# A nanobody on the helical face of an HU protein

The starting design was a 125-residue nanobody, modelled against an HU family DNA-binding protein from Bacteroidaceae.

Target sequence: MRKKELLTRIAHKTGKKRDDVRIIVEELIAEMKETMISGENIYIRGFGSFVTKKRASKIARNIKANCGFVVPSHNVAVFKPCKEFAGKVRGTI

Starting nanobody: QVQLVESGGGVVQPGRSLRLSCAASGSISGLRLMGWYRQAPGKQRELVASIRRRDGYTNYADSVKGRFTISRDNSKNTMYLQMNSLKPEDTAVYYCYAFYVYYTSDGSYEDAMYWGQGTQVTVSS

Residues are numbered sequentially along each chain, not by an antibody scheme. All structures and outcomes here came from a computational model, so the effects are plausible predictions that no experiment has checked.

The nanobody laid its three binding loops, the CDRs, across a helical face of the target. Its Arg32 formed salt bridges with target Glu27 and Glu34, while its Leu33, Tyr97 and Phe99 gathered around target Ile37. CDR2 met target Ser38 and Glu40, CDR3 reached as far as target Arg22, and the framework's Gln44 rested on target His74. Each new design was made by mutating the running best, initially this nanobody, and was compared with it.

## Around target Glu40 and Ile37

The first design carried Y57L in CDR2, where the tyrosine had packed on target Glu40 and hydrogen-bonded to it. The mutation was predicted to be harmless, but it brought no gain and was not kept. Leucine only grazed Glu40, which suggested that the tyrosine's contact had been worth little.

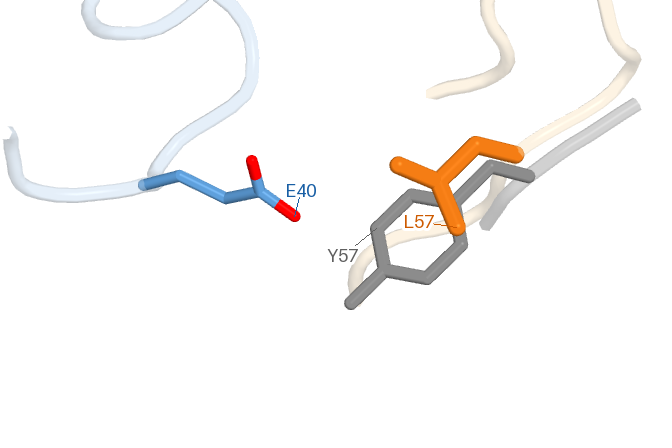
Y57L beside target Glu40, with the old side chain gray, the new one orange and target residues blue, as in all the close-ups. Throughout, dashed lines are the polar contacts of just the one model drawn; the text goes by what most predictions agree on, which may be fewer bonds.

M113H replaced a CDR3 methionine that lightly brushed target Ile37. Computed binding went down sharply, and the model could no longer place the nanobody with confidence. So light a contact hardly explained the loss, though a rigid, polar ring may have fitted badly where a flexible, nonpolar chain had lain.

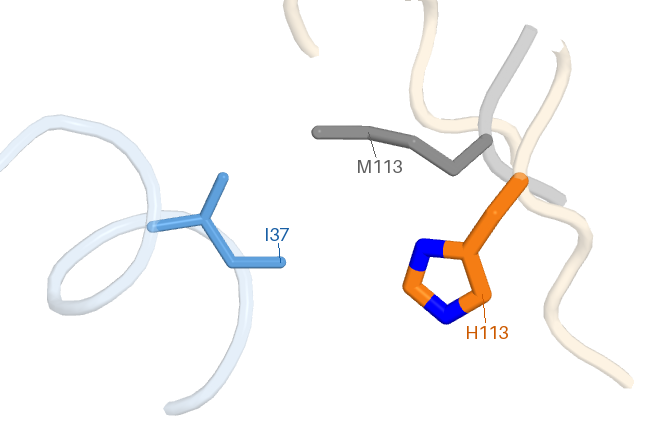
M113H beside target Ile37.

Y97D and D111Y came together in CDR3, where Tyr97 had packed on target Ile37 and Asp111 had formed a salt bridge with target Lys33. The design ranked far worse and had no reliable pose. Placing a charge beside a hydrophobic residue and breaking an ion pair were both plausible causes, and their effects could not be separated.

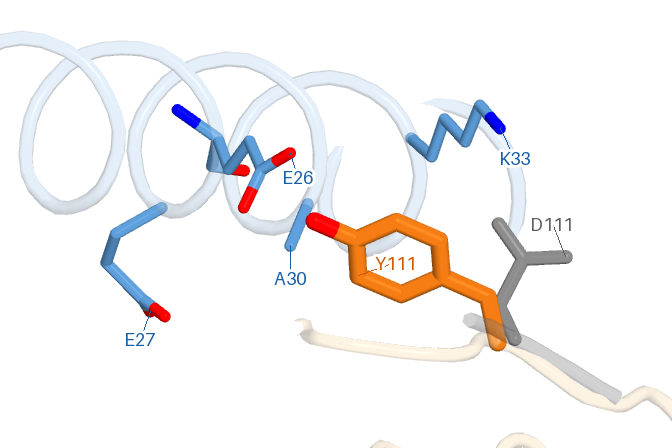
D111Y laid onto the earlier pose, near target Glu26, Glu27, Ala30 and Lys33.

## Loop positions on and off the helical face

The next design combined L33T in CDR1 with G107D in CDR3. Leu33 had packed on target Ile37 and Ser38, and the backbone of Gly107 had hydrogen-bonded to target Arg22. Predicted affinity was much lower, with no well-defined complex. Threonine may have covered Ile37 poorly, or aspartate may have disfavored a loop shape open to glycine.

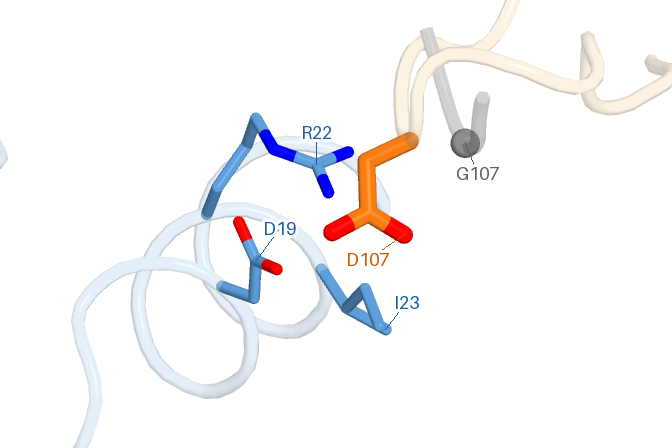
G107D laid onto the earlier pose, near target Asp19, Arg22 and Ile23.

R54L in CDR2 and E110D in CDR3 altered residues that had no steady contact with the target. Computed binding went up, and this design became the running best. Neither new side chain engaged the target, but the binder's Arg52 gained a salt bridge with target Glu31 and a hydrogen bond to target Thr35, and its Gln44 gained a hydrogen bond to target Ser73. The benefit was probably indirect, perhaps a resettling of the loops, and could not be assigned to either mutation.

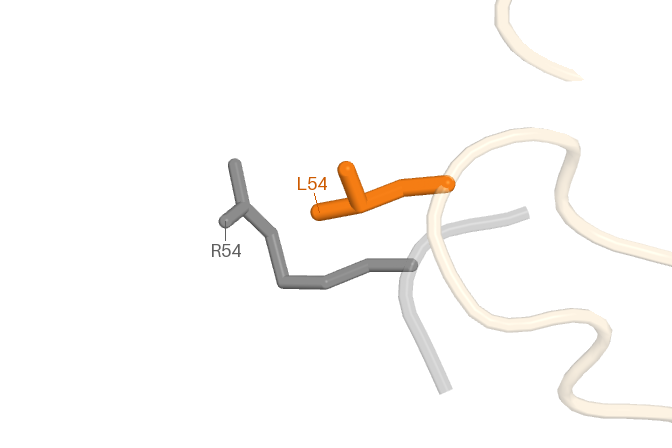
R54L, with no target residue close enough to be drawn.

Y103I changed a CDR3 tyrosine that packed on target Glu26 and hydrogen-bonded to target Glu27. It was predicted to be very harmful, leaving the nanobody's position uncertain. The contacts alone did not establish why. Isoleucine branches close to the backbone, and that bulk may have distorted the loop or crowded it against the helix.

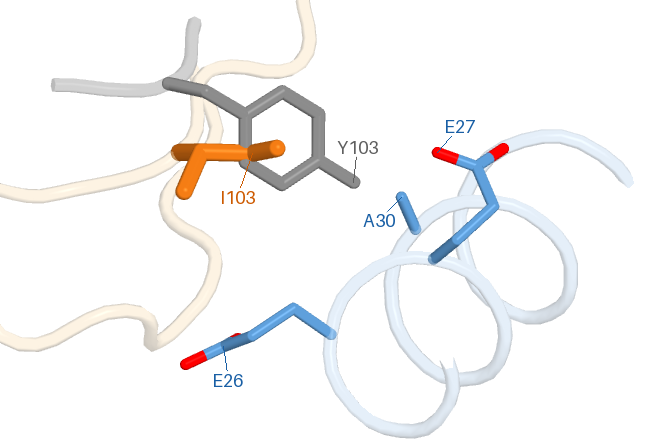
Y103I laid onto the earlier pose, near target Glu26, Glu27 and Ala30.

## Facing target Glu40 and Glu27

Y57R returned to the CDR2 tyrosine that packed on and hydrogen-bonded to target Glu40. Predicted affinity was higher, and the mutation joined R54L and E110D in the running best. Arginine kept the packing and formed a salt bridge with Glu40. The binder's Asn59 also came to pack on Glu40, although its hydrogen bond to the target Gly39 backbone was lost, as was that between binder Gln44 and target Ser73. Since leucine had made no difference here, charge complementarity was the likely advantage.

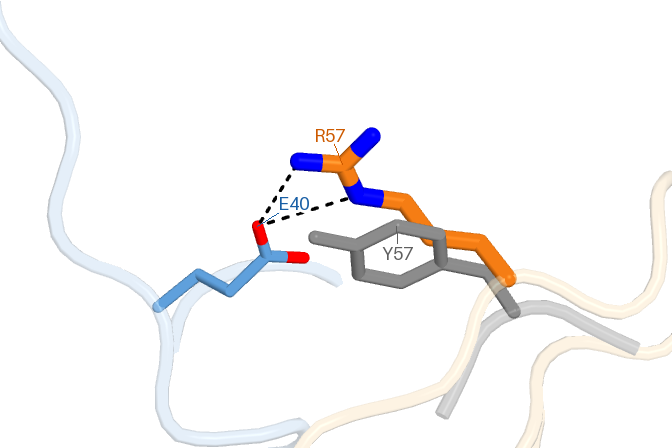
Y57R beside target Glu40.

Y103A removed the CDR3 ring that lay on target Glu26 and hydrogen-bonded to target Glu27, including its backbone. The design ranked better and became the running best. Alanine made no steady contact, while the binder's Tyr109 shifted its packing from target Ala30 to Glu27. The tyrosine at 103 had evidently been dispensable. A small side chain may have let the loop settle in a way that branched isoleucine could not.

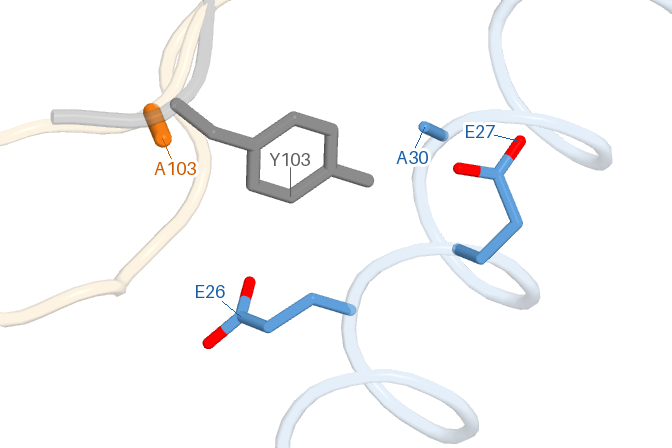
Y103A near target Glu26, Glu27 and Ala30.

## The surface from target Glu26 to Ser38

V101I added a methyl group to a CDR3 residue that packed on target Ala30. Computed binding stayed about level, so the running best stood. Isoleucine rested on Ala30 as valine had, and the binder's Gln44 gained a hydrogen bond to the target Asn75 backbone. The extra carbon apparently found little more surface to cover.

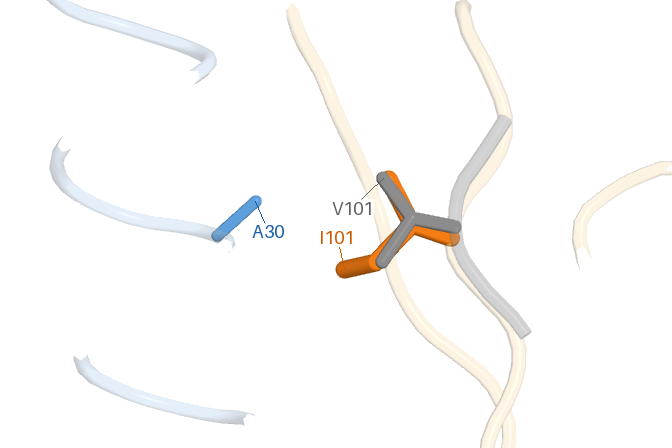
V101I beside target Ala30.

F99Y put a hydroxyl on the CDR3 ring that lay across target Lys33, Glu34 and Ile37. It was expected neither to enhance nor to reduce affinity, and was not adopted. Tyrosine kept the packing on Glu34 and Ile37 but not on Lys33. The aromatic ring common to both residues probably supplied what mattered.

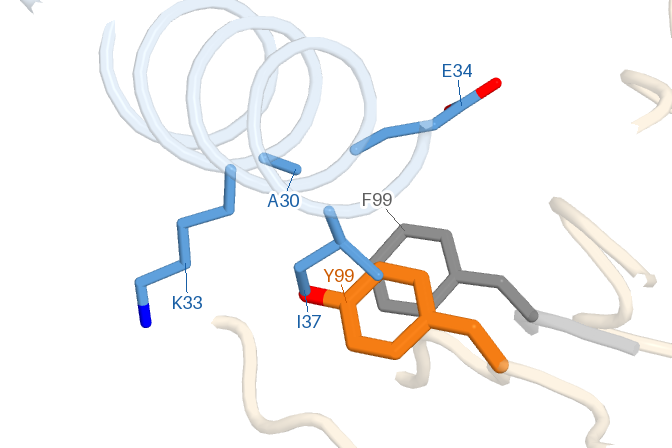
F99Y among target Ala30, Lys33, Glu34 and Ile37.

R32G and L33D changed neighbors in CDR1. Arg32 had formed salt bridges with target Glu27 and Glu34, and Leu33 had packed on target Ile37 and Ser38. Computed binding fell steeply, and no dependable pose emerged. The pair removed a positive charge from an acidic surface and put a negative one against a hydrophobic side chain, and either might have sufficed.

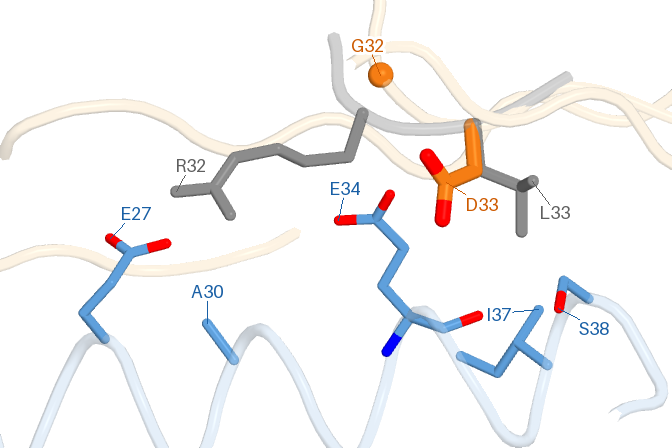
R32G and L33D laid onto the earlier pose, near target Glu27, Ala30, Glu34, Ile37 and Ser38.

S50K in CDR2 was paired with Y109K in CDR3. Ser50 had packed on target Ser38 and hydrogen-bonded to its backbone, while Tyr109 had packed on target Glu26 and Glu27, with its own backbone bonded to Glu26. The design ranked far worse.

It still had a defined pose, in which Lys109 kept the Glu26 contacts and formed a salt bridge with Glu27. Lys50 packed on target Ile37 and Ser38 and bonded to the Ile37 backbone instead. Elsewhere, binder Arg52 gained packing on Ser38, but Asn59 lost its packing on target Glu40 and Phe99 on target Lys33. A long, charged chain in the serine's small space may have been the problem, though neither lysine was tested alone.

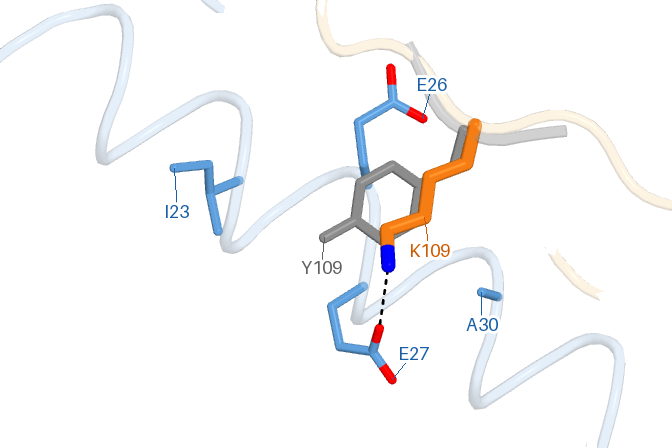
Y109K near target Ile23, Glu26, Glu27 and Ala30.

Y97T shortened the CDR3 tyrosine that packed on target Ile37. Predicted affinity was essentially unchanged, and the running best was retained. Threonine made no steady contact, so the ring seemed to contribute little. The earlier loss with Y97D and D111Y therefore more likely arose from the new charge at 97 or the change at 111.

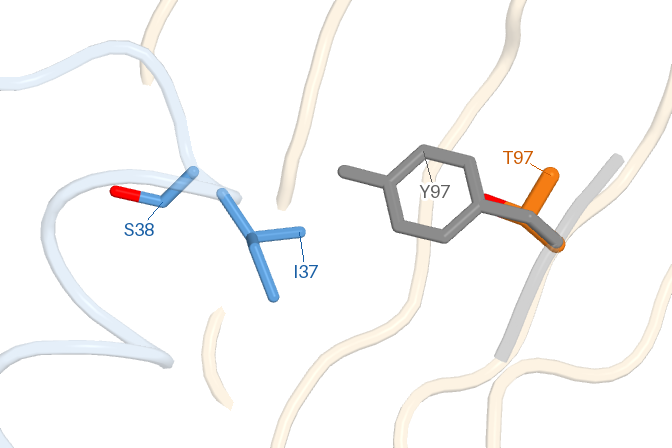
Y97T near target Ile37 and Ser38.

## The flanks of the site

N59F in CDR2 came with Y109L in CDR3. Asn59 had hydrogen-bonded to the backbone of target Ser38 and Gly39 and packed on Glu40, while Tyr109 lay on target Glu26 and Glu27. The pair was predicted to be harmless but no better, and was set aside. Phe59 packed on Ser38 and Gly39, perhaps making up for the lost hydrogen bonds. Leu109 lost Glu27 but kept both the packing and the backbone hydrogen bond to Glu26.

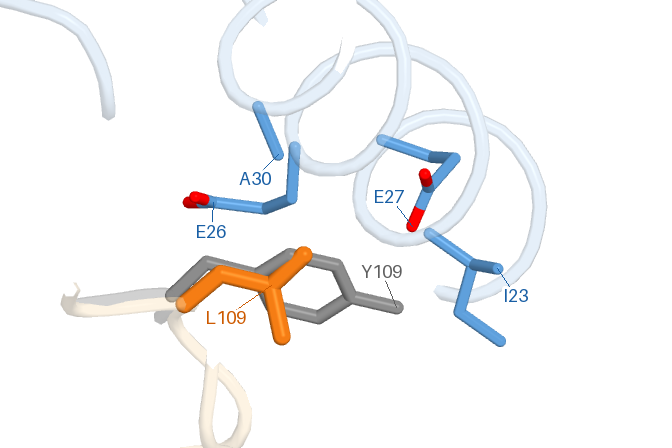
Y109L near target Ile23, Glu26, Glu27 and Ala30.

Another design joined G107D to Y109L, altering the CDR3 segment whose backbone bonded to target Arg22 and Glu26 and whose tyrosine covered Glu26 and Glu27. Together they were expected to reduce affinity. Both backbone bonds disappeared as the loop rearranged: Asp107 only skimmed target Lys3 and Lys4, and Leu109 moved onto target Ile29 and Lys33. New contacts from binder Thr104 to target Glu26, Ser105 to Lys3 and Asp106 to Lys4 did not compensate. Because Y109L had been tolerated alongside N59F, losing the glycine was the likelier cause.

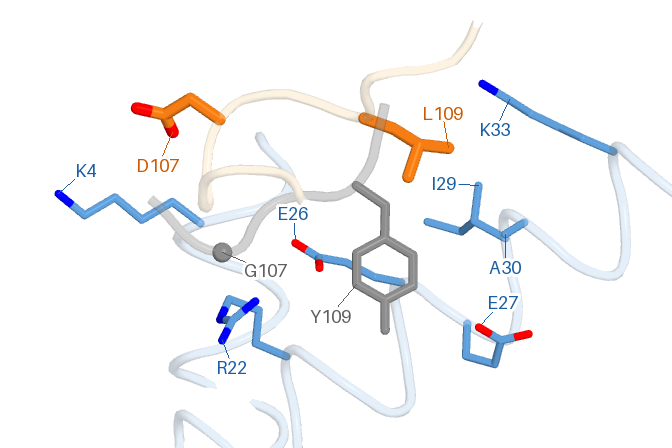
G107D and Y109L, with target Lys4, Arg22, Glu26, Glu27, Ile29, Ala30 and Lys33.

S50T slightly enlarged the CDR2 serine that packed on target Ser38 and hydrogen-bonded to its backbone. The design ranked about the same and was not carried forward. Threonine preserved both interactions, presumably because it too is small and bears a hydroxyl. Binder Tyr97 gained a hydrogen bond to the target Ile37 backbone, while Arg52 lost a salt bridge with target Glu34.

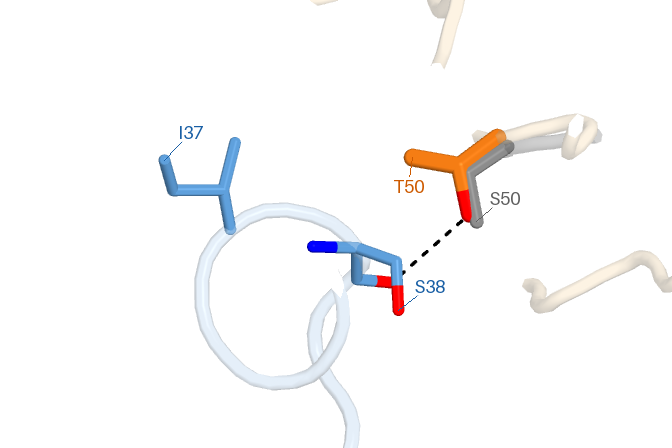
S50T beside target Ile37 and Ser38.

T104S trimmed a CDR3 residue with no steady target contact. Computed binding hardly moved, and the running best stayed. Serine made no lasting contact either, so the missing methyl group probably mattered little to the interface or the loop.

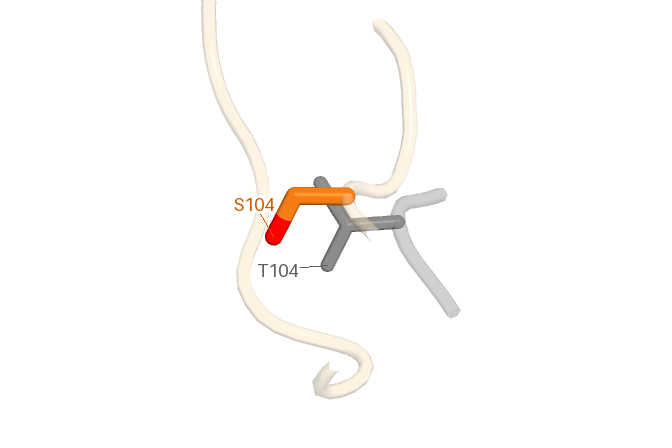
T104S, with no target residue close enough to be drawn.

## CDR1, CDR2 and CDR3 near target Ser38

L33P was combined with R57Y. The CDR1 leucine had packed on target Ile37 and Ser38, and the CDR2 arginine had formed the salt bridge with target Glu40. Predicted affinity was far lower, and the model settled on no convincing pose. Tyrosine at 57 had supported a defined complex in earlier designs, so suspicion fell mainly on proline, which constrains the backbone and lacks leucine's reach.

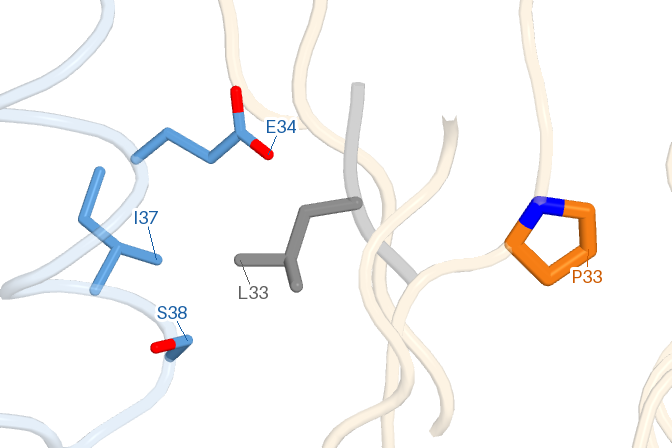
L33P laid onto the earlier pose, near target Glu34, Ile37 and Ser38.

S50W and F99G changed the CDR2 serine bonded to the target Ser38 backbone and the CDR3 ring covering target Lys33, Glu34 and Ile37. This combination was expected to reduce affinity greatly and gave no trustworthy placement. Tryptophan may have been too large for the serine's space, and glycine would have stripped away central packing. Their shares of the loss remained unknown.

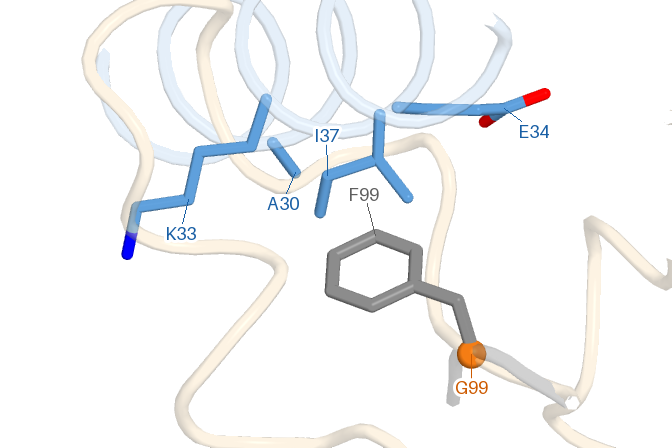
F99G laid onto the earlier pose, near target Ala30, Lys33, Glu34 and Ile37.

## The final complex

The best design overall carried R54L, Y57R, Y103A and E110D. It ranked far better than the start, and its interface was predicted with confidence.

Final nanobody: QVQLVESGGGVVQPGRSLRLSCAASGSISGLRLMGWYRQAPGKQRELVASIRRLDGRTNYADSVKGRFTISRDNSKNTMYLQMNSLKPEDTAVYYCYAFYVYATSDGSYDDAMYWGQGTQVTVSS

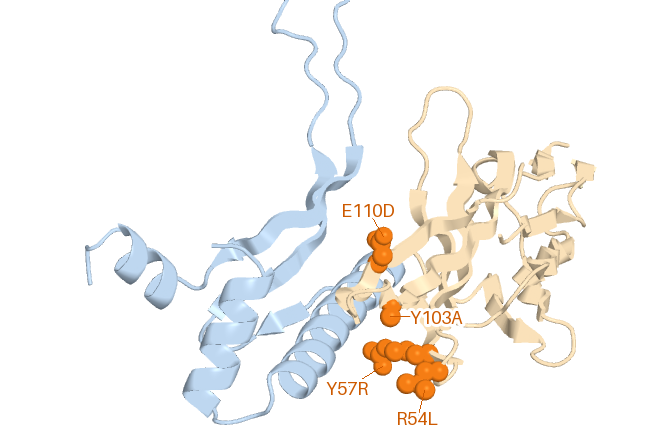
The whole final complex, with the target pale blue, the binder pale orange and the side chains that differ from the start as orange spheres.

## What this target wants from a binder

The predictions favored nonpolar cover for target Ile37, supplied by binder Leu33, Met113 and an aromatic ring at 99, with valine or isoleucine at 101 over target Ala30. Around that center, they favored complementary charges: Arg32 facing target Glu27 and Glu34, Arg52 reaching Glu31, Glu34 and Glu40, Arg57 on Glu40, and Asp111 opposite Lys33. Of these charges, only Arg57 was tested by a single mutation.

Small binder residues were preferred elsewhere: serine or threonine at 50 against target Ser38, alanine at 103, and glycine at 107, in the segment whose backbone bonded to target Arg22 and Glu26. Leu54 and Asp110 were favored as a pair despite making no steady contact, and positions 59, 97, 104 and 109 tolerated some variation.

The clearest predicted liabilities were histidine at 113 and isoleucine at 103. Designs with mutations made in pairs also argued, less directly, against replacing Leu33, Phe99 or Gly107 with very different residues, putting bulk at 50, or placing a charge against target Ile37.